# Nanobody design against 2-hydroxy-3-oxopropionate reductase

Target, 2-hydroxy-3-oxopropionate reductase from Bacillota: MPLFEAMGKNIIYCGNSGMGQHTKMANQIAIAGAVTGVAEAIIYAEKMGLDQNTMLNAISAGAAGSWQMTNNGPKMINHDTTPGFFIKHFVKDMNIALDCATKNNLELPVLKLVQSMYQDMIDHGEEDLGTQAIYEYYLHK

Starting nanobody, numbered sequentially along the chain: QVQLVESGGGLVQAEGSLRLSCLVSGDVSSFNVLGWYRQAPGKQREFVARIIAGVLINYADSVRGRFTISKDNSKKTLYLQMGSLQPEDTAVYYCRLVEGRTYWGQGTQVTVSS

Predicted starting complex, target first:
Amino acid sequence: MPLFEAMGKNIIYCGNSGMGQHTKMANQIAIAGAVTGVAEAIIYAEKMGLDQNTMLNAISAGAAGSWQMTNNGPKMINHDTTPGFFIKHFVKDMNIALDCATKNNLELPVLKLVQSMYQDMIDHGEEDLGTQAIYEYYLHK
Amino acid sequence: QVQLVESGGGLVQAEGSLRLSCLVSGDVSSFNVLGWYRQAPGKQREFVARIIAGVLINYADSVRGRFTISKDNSKKTLYLQMGSLQPEDTAVYYCRLVEGRTYWGQGTQVTVSS
Repeated sequence: MPLFEAMGKNIIYCGNSGMGQHTKMANQIAIAGAVTGVAEAIIYAEKMGLDQNTMLNAISAGAAGSWQMTNNGPKMINHDTTPGFFIKHFVKDMNIALDCATKNNLELPVLKLVQSMYQDMIDHGEEDLGTQAIYEYYLHK
Repeated sequence: QVQLVESGGGLVQAEGSLRLSCLVSGDVSSFNVLGWYRQAPGKQREFVARIIAGVLINYADSVRGRFTISKDNSKKTLYLQMGSLQPEDTAVYYCRLVEGRTYWGQGTQVTVSS
């Protein structure tokens, strides 16, 4: 019974909406890894002299595929930073997830790094760009 | 509470070198998004260099090839090795950490005499 009480208390403490809120946070955690993974794959393709669009098309239908690769990958390649989902909203969600993780003694090192990179973008006036603009952050121009 | 303290600034002649240090103390777990900025009199604070996760390093064009950013995770210390210094490098230099929120040091003065 102590385990259920601890889990119940942690869920209540982290959010008033309960399981729905935690599912949203898990979704944002997964997105953070996916969007940066896509950005790094596109950077790798450029550095190795691959056609970036050909590379994306070759891997998007397989195990590496994701909504981020299919929908944001082309935007990255074209340097299109227009929002579908704003950086400021993504950072807000990541902050909620990190706060909940901290309160439950859960370490999420990939999420911490990704949040810090997007927060750095916000500090430089990029809060109204789309989350795919992380690609420009890697390029630094 | 997280605190950043810069040191290593001073007066140096053109073409000289300085090494800046930034000691980070307090509850810092990742120490991964770090940078140096500078502010010359009458100008806005500007980017100098950053180091992300110990591996992704970027420099402002004006310092590329002359400055080197690095860190020591065990000492929680960020460094800026500055070479071939010019009078235009005269500024207050600030270290910056991003972890949850942004933290700034108080700054260290670098003055390059011609």

All structures and binding outcomes here were computed, and none was checked by experiment.

## 1. Positions 31 and 58

The first step changed binder phenylalanine 31 to leucine and asparagine 58 to glutamine. The predicted effect on affinity was beneficial, and the variant became the incumbent.

Position 31 made no lasting contact either way. In CDR2, the longer Gln58 stayed against target His140 and added hydrogen bonds to the backbone of target Tyr137 and Tyr138. Binder Asn32 also engaged target Lys112, Leu113 and Ser116, while binder Ser29, Val33 and Arg50 gave up some contact. The new bonds plausibly outweighed those losses.

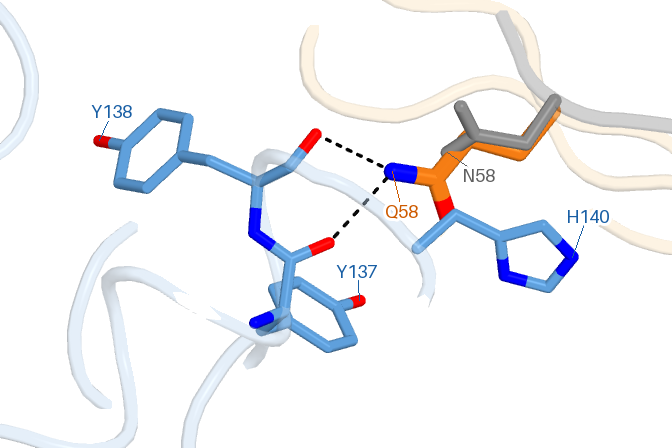
Asparagine 58 to glutamine beside target Tyr137, Tyr138 and His140, with the old side chain gray, the new one orange and target residues blue. These views use one predicted model apiece and draw its polar contacts as dashes; the text goes by what most predictions agree on, which may be fewer bonds.

## 2. Positions 52 and 96

With binder isoleucine 52 changed to tryptophan and arginine 96 to leucine, the modelled interaction was greatly weakened. The incumbent stayed.

No reliable complex emerged. Ile52 had rested against target Met117 and Tyr137, where an indole may be too bulky. Leucine also could not replace the salt bridges from Arg96 to target Asp120 and Asp123, though their importance was unclear.

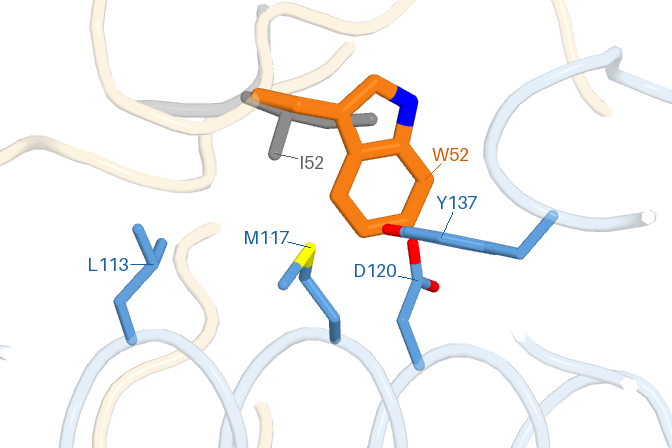
Isoleucine 52 to tryptophan, overlaid on the earlier pose, near target Met117 and Tyr137.

## 3. Positions 50 and 98

Swapping binder arginine 50 to glutamine and valine 98 to alanine was predicted to make binding much weaker, so neither was kept.

The variant could not be placed confidently. Neutral glutamine could not reproduce Arg50's salt bridge with target Asp120, and alanine offered less surface than Val98 had laid against target Ser116 and Gln119.

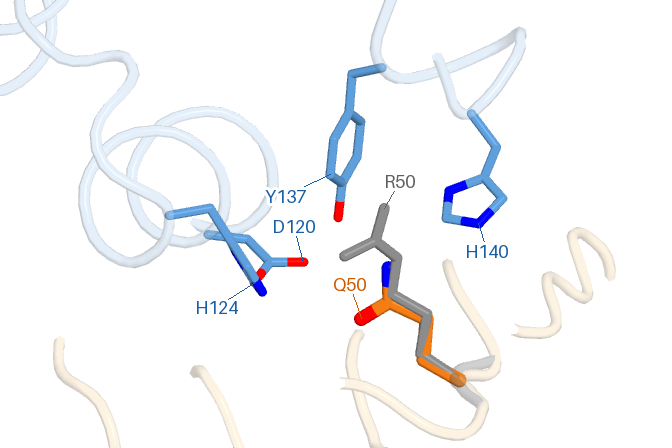
Arginine 50 to glutamine, overlaid on the earlier pose, near target Asp120 and Tyr137.

## 4. Positions 96 and 100

The binder carrying arginine 96 to histidine and glycine 100 to aspartate was predicted to lose much of its affinity and was dropped.

His96 traded the salt bridges to target Asp120 and Asp123 for a hydrogen bond to Asp123. Asp100 only grazed target Gln115, which Gly100 had bonded through its backbone, so this CDR3 turn may need glycine's flexibility. New contacts from binder Val33, Tyr37 and Glu99 apparently did not compensate.

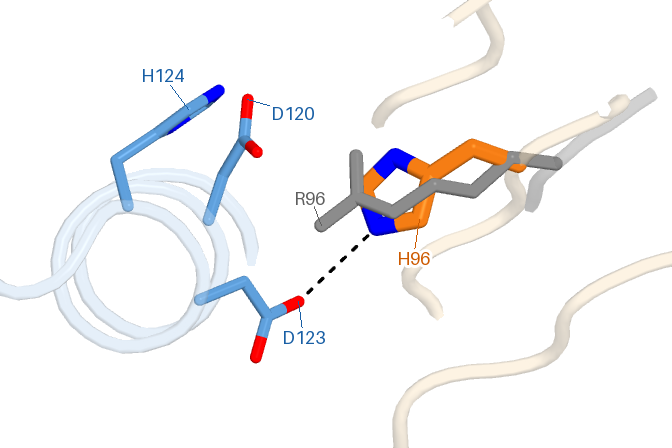
Arginine 96 to histidine beside target Asp120 and Asp123.

## 5. Positions 52 and 58

Swapping binder isoleucine 52 to tyrosine and glutamine 58 to leucine sharply weakened predicted affinity, and the incumbent remained.

The binding geometry became uncertain. Tyrosine may have crowded target Met117 and Tyr137, while leucine lacked the amide that had bonded to the backbone of target Tyr137 and Tyr138.

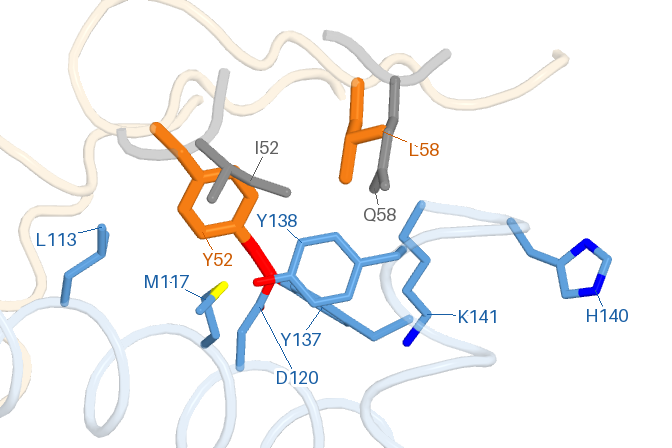
Isoleucine 52 to tyrosine and glutamine 58 to leucine near target Met117, Tyr137, Tyr138 and His140.

## 6. Positions 52 and 53

For binder isoleucine 52 to methionine with alanine 53 to valine, the expected effect on affinity was strongly detrimental. Both were discarded.

No trustworthy arrangement was found. Both swaps stayed nonpolar, so shape was the likelier problem: methionine lacked isoleucine's branch beside target Met117 and Tyr137, and valine added bulk where Ala53 had met target Leu113.

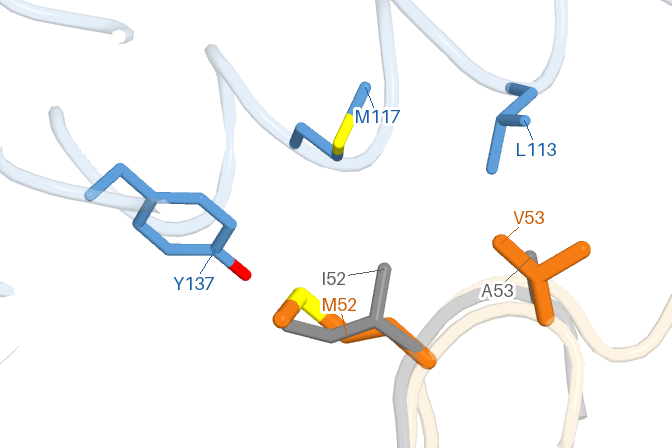
Isoleucine 52 to methionine and alanine 53 to valine near target Leu113, Met117 and Tyr137.

## 7. Positions 53 and 56

In the binder with alanine 53 changed to phenylalanine and leucine 56 to valine, the computed interaction was far weaker. The incumbent held.

The model settled on no dependable placement. A phenyl ring may not fit against target Leu113, and valine may fall short of target Tyr138, which Leu56 had touched.

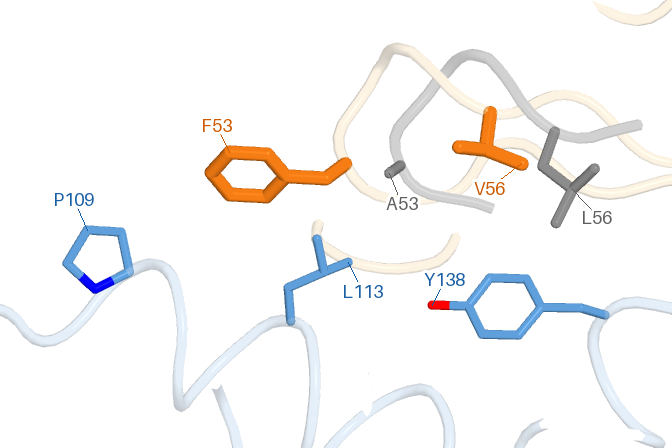
Alanine 53 to phenylalanine and leucine 56 to valine near target Leu113 and Tyr138.

## 8. Positions 58 and 98

Changing binder glutamine 58 to valine and valine 98 to leucine was expected to make binding much weaker, and the pair was rejected.

This complex was also poorly defined. Val58 had no polar side chain to offer the backbone of target Tyr137 and Tyr138, and the longer Leu98 may have sat badly against target Ser116 and Gln119.

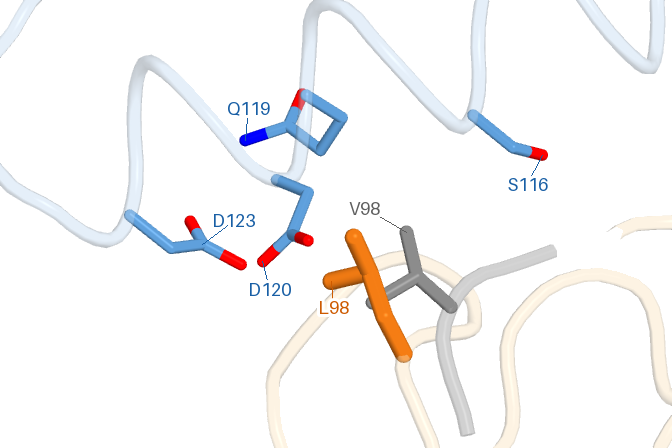
Valine 98 to leucine beside target Ser116 and Gln119.

## 9. Positions 59 and 102

The binder with tyrosine 59 swapped to phenylalanine and threonine 102 to asparagine lost a great deal of predicted affinity and was set aside.

No convincing binding mode remained. Tyr59 had only brushed target His140, and Thr102 had hydrogen-bonded to target Asp123, as asparagine could in principle. The contacts did not explain so large a loss.

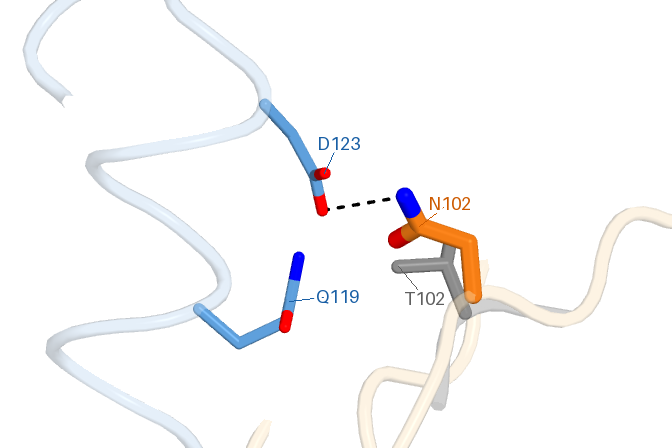
Threonine 102 to asparagine near target Gln119 and Asp123.

## 10. Positions 57 and 96

Swapping binder isoleucine 57 to leucine and arginine 96 to asparagine improved predicted affinity, making this the incumbent.

Position 57 had no persistent target contact before or after, and Asn96 lost the salt bridges to target Asp120 and Asp123. Meanwhile, binder Val33 settled against target Met117, and binder Thr102 against target Asp123. That packing may have helped, but explained the gain only partly. The salt bridges were evidently dispensable here, so their loss alone need not account for steps 2 and 4.

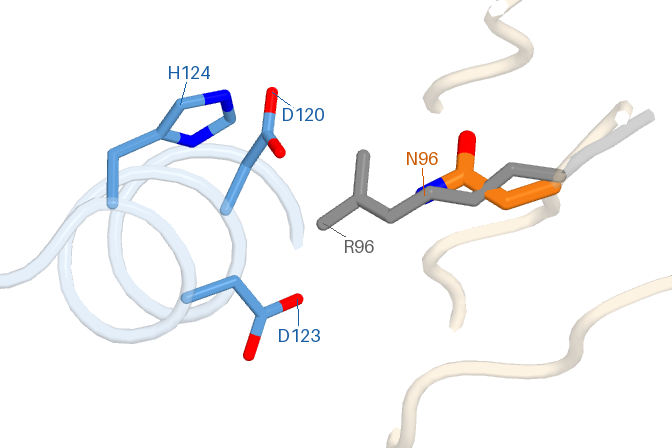
Arginine 96 to asparagine near target Asp120 and Asp123.

## 11. Positions 53 and 96

The computed effect on affinity of changing binder alanine 53 to glycine and asparagine 96 to lysine was beneficial. This variant took over as incumbent.

Gly53 kept only slight contact with target Leu113. Lys96 restored salt bridges to target Asp120 and Asp123 and also lay against Asp123. A flexible positive side chain plausibly suited this acidic patch, though neither swap was tried alone.

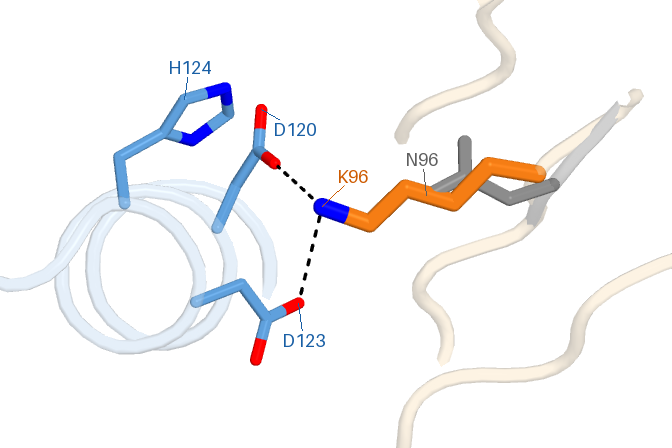
Asparagine 96 to lysine beside target Asp120 and Asp123.

## 12. Positions 50 and 56

With binder arginine 50 changed to methionine and leucine 56 to methionine, the predicted interaction was severely weakened, and the incumbent stood.

Met56 still touched target Tyr138. Met50 merely rested against target Asp120, losing arginine's salt bridge there, its packing on target Tyr137 and its hydrogen bond to target His140. Binder Asn32 also left target Ser116, and binder Tyr37 stopped packing against target His124. Position 50 seemed the likelier cause.

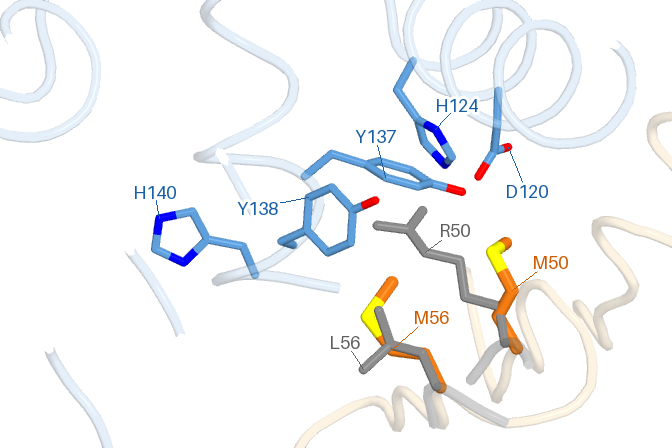
Arginine 50 to methionine and leucine 56 to methionine near target Asp120, Tyr137, Tyr138 and His140.

## 13. Positions 50 and 59

The predicted result of swapping binder arginine 50 to asparagine and tyrosine 59 to tryptophan was far weaker binding. Neither was carried forward.

Asn50 hydrogen-bonded to target Asp120 but lacked the charge for a salt bridge and no longer reached target Tyr137 or His140, probably a costly trade. Position 59's backbone hydrogen bond moved from target His140 to the backbone of target Lys141.

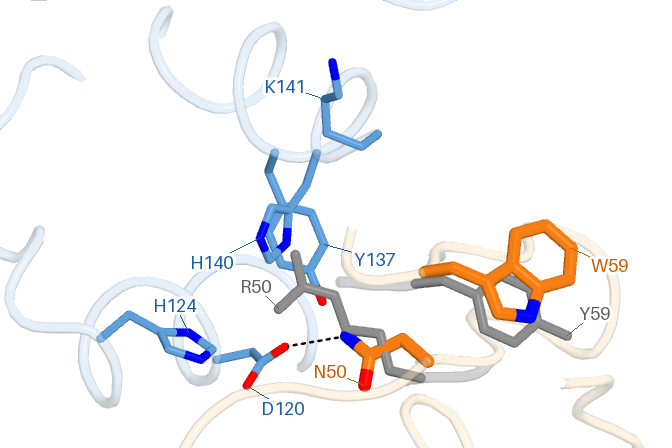
Arginine 50 to asparagine and tyrosine 59 to tryptophan near target Asp120, Tyr137, His140 and Lys141.

## 14. Positions 33 and 56

The binder bearing valine 33 to isoleucine and leucine 56 to alanine suffered a large drop in modelled affinity and was not retained.

Ile33 preserved valine's contacts with target Ser116 and Met117, but Ala56 no longer reached target Tyr138. Binder Phe47 and Arg50 also lost their hold on target His140, suggesting that this edge of the interface had loosened.

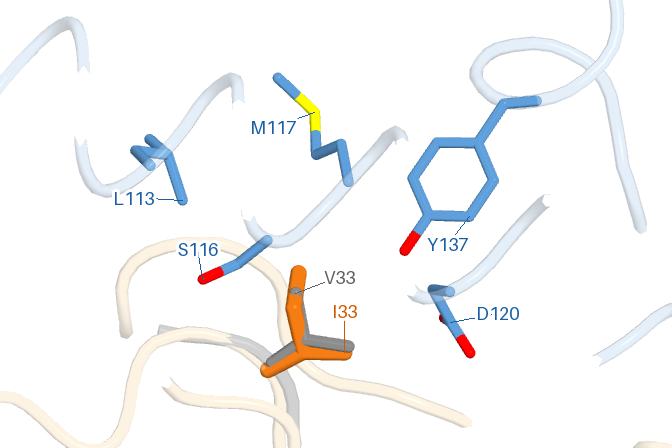
Valine 33 to isoleucine near target Ser116 and Met117.

## 15. Positions 33 and 98

Swapping binder valine 33 to arginine and valine 98 to threonine greatly reduced expected affinity, leaving the incumbent in place.

The variant had no credible docked position. Arginine brought bulk and charge where Val33 had fitted against target Ser116 and Met117. Threonine put a hydroxyl where Val98 had packed against target Ser116, Gln119 and Asp120. Either could have disturbed the fit.

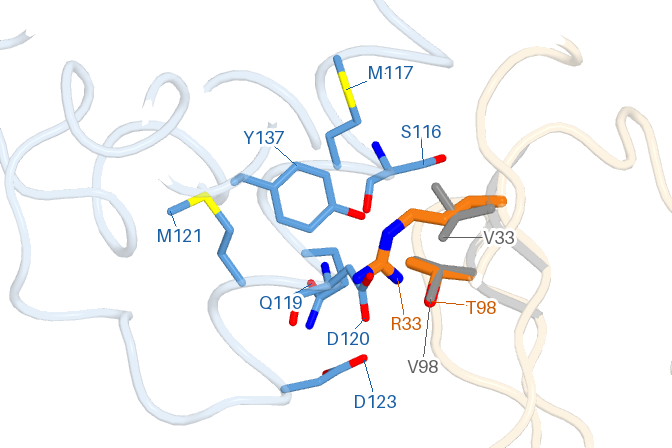
Valine 33 to arginine and valine 98 to threonine, overlaid on the earlier pose, near target Ser116, Met117, Gln119 and Asp120.

## Final design and target preferences

The best design came from step 11 and carried Leu31, Gly53, Leu57, Gln58 and Lys96. Its interface was modelled with confidence, and it was predicted to bind far better than the start.

Final sequence: QVQLVESGGGLVQAEGSLRLSCLVSGDVSSLNVLGWYRQAPGKQREFVARIIGGVLLQYADSVRGRFTISKDNSKKTLYLQMGSLQPEDTAVYYCKLVEGRTYWGQGTQVTVSS

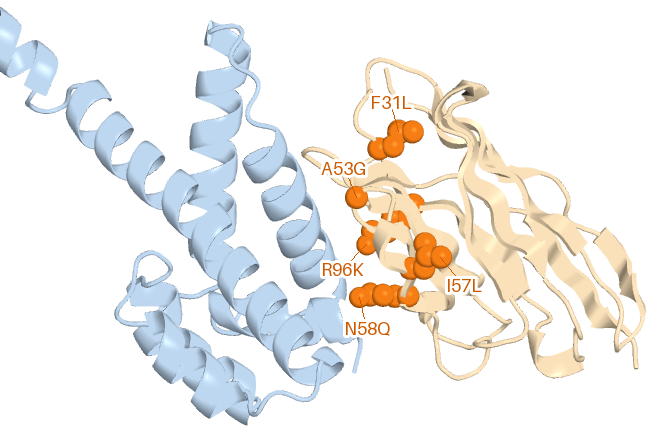
The final complex, with the target pale blue, the binder pale orange and side chains that differ from the start as orange spheres.

Because swaps came in pairs, single-position preferences remained inferences. The predictions favored binder Arg50, long and charged enough to link target Asp120, Tyr137 and His140, and Lys96 facing target Asp120 and Asp123, although asparagine was tolerated at 96. They also favored the amide of binder Gln58 against the backbone of target Tyr137 and Tyr138.

The preferred nonpolar fit used binder Val33 and Val98 along the target helix around Ser116, Ile52 against target Met117 and Tyr137, and Leu56 against target Tyr138. Binder Asn32, Tyr37, Gly100 and Thr102 supplied further hydrogen bonds, and Phe47 rested on target His140.

On the binder, the predictions argued against neutral residues at 50, nonpolar residues at 58, anything larger than alanine at 53, and even conservative reshaping at 33, 52, 56 or 98.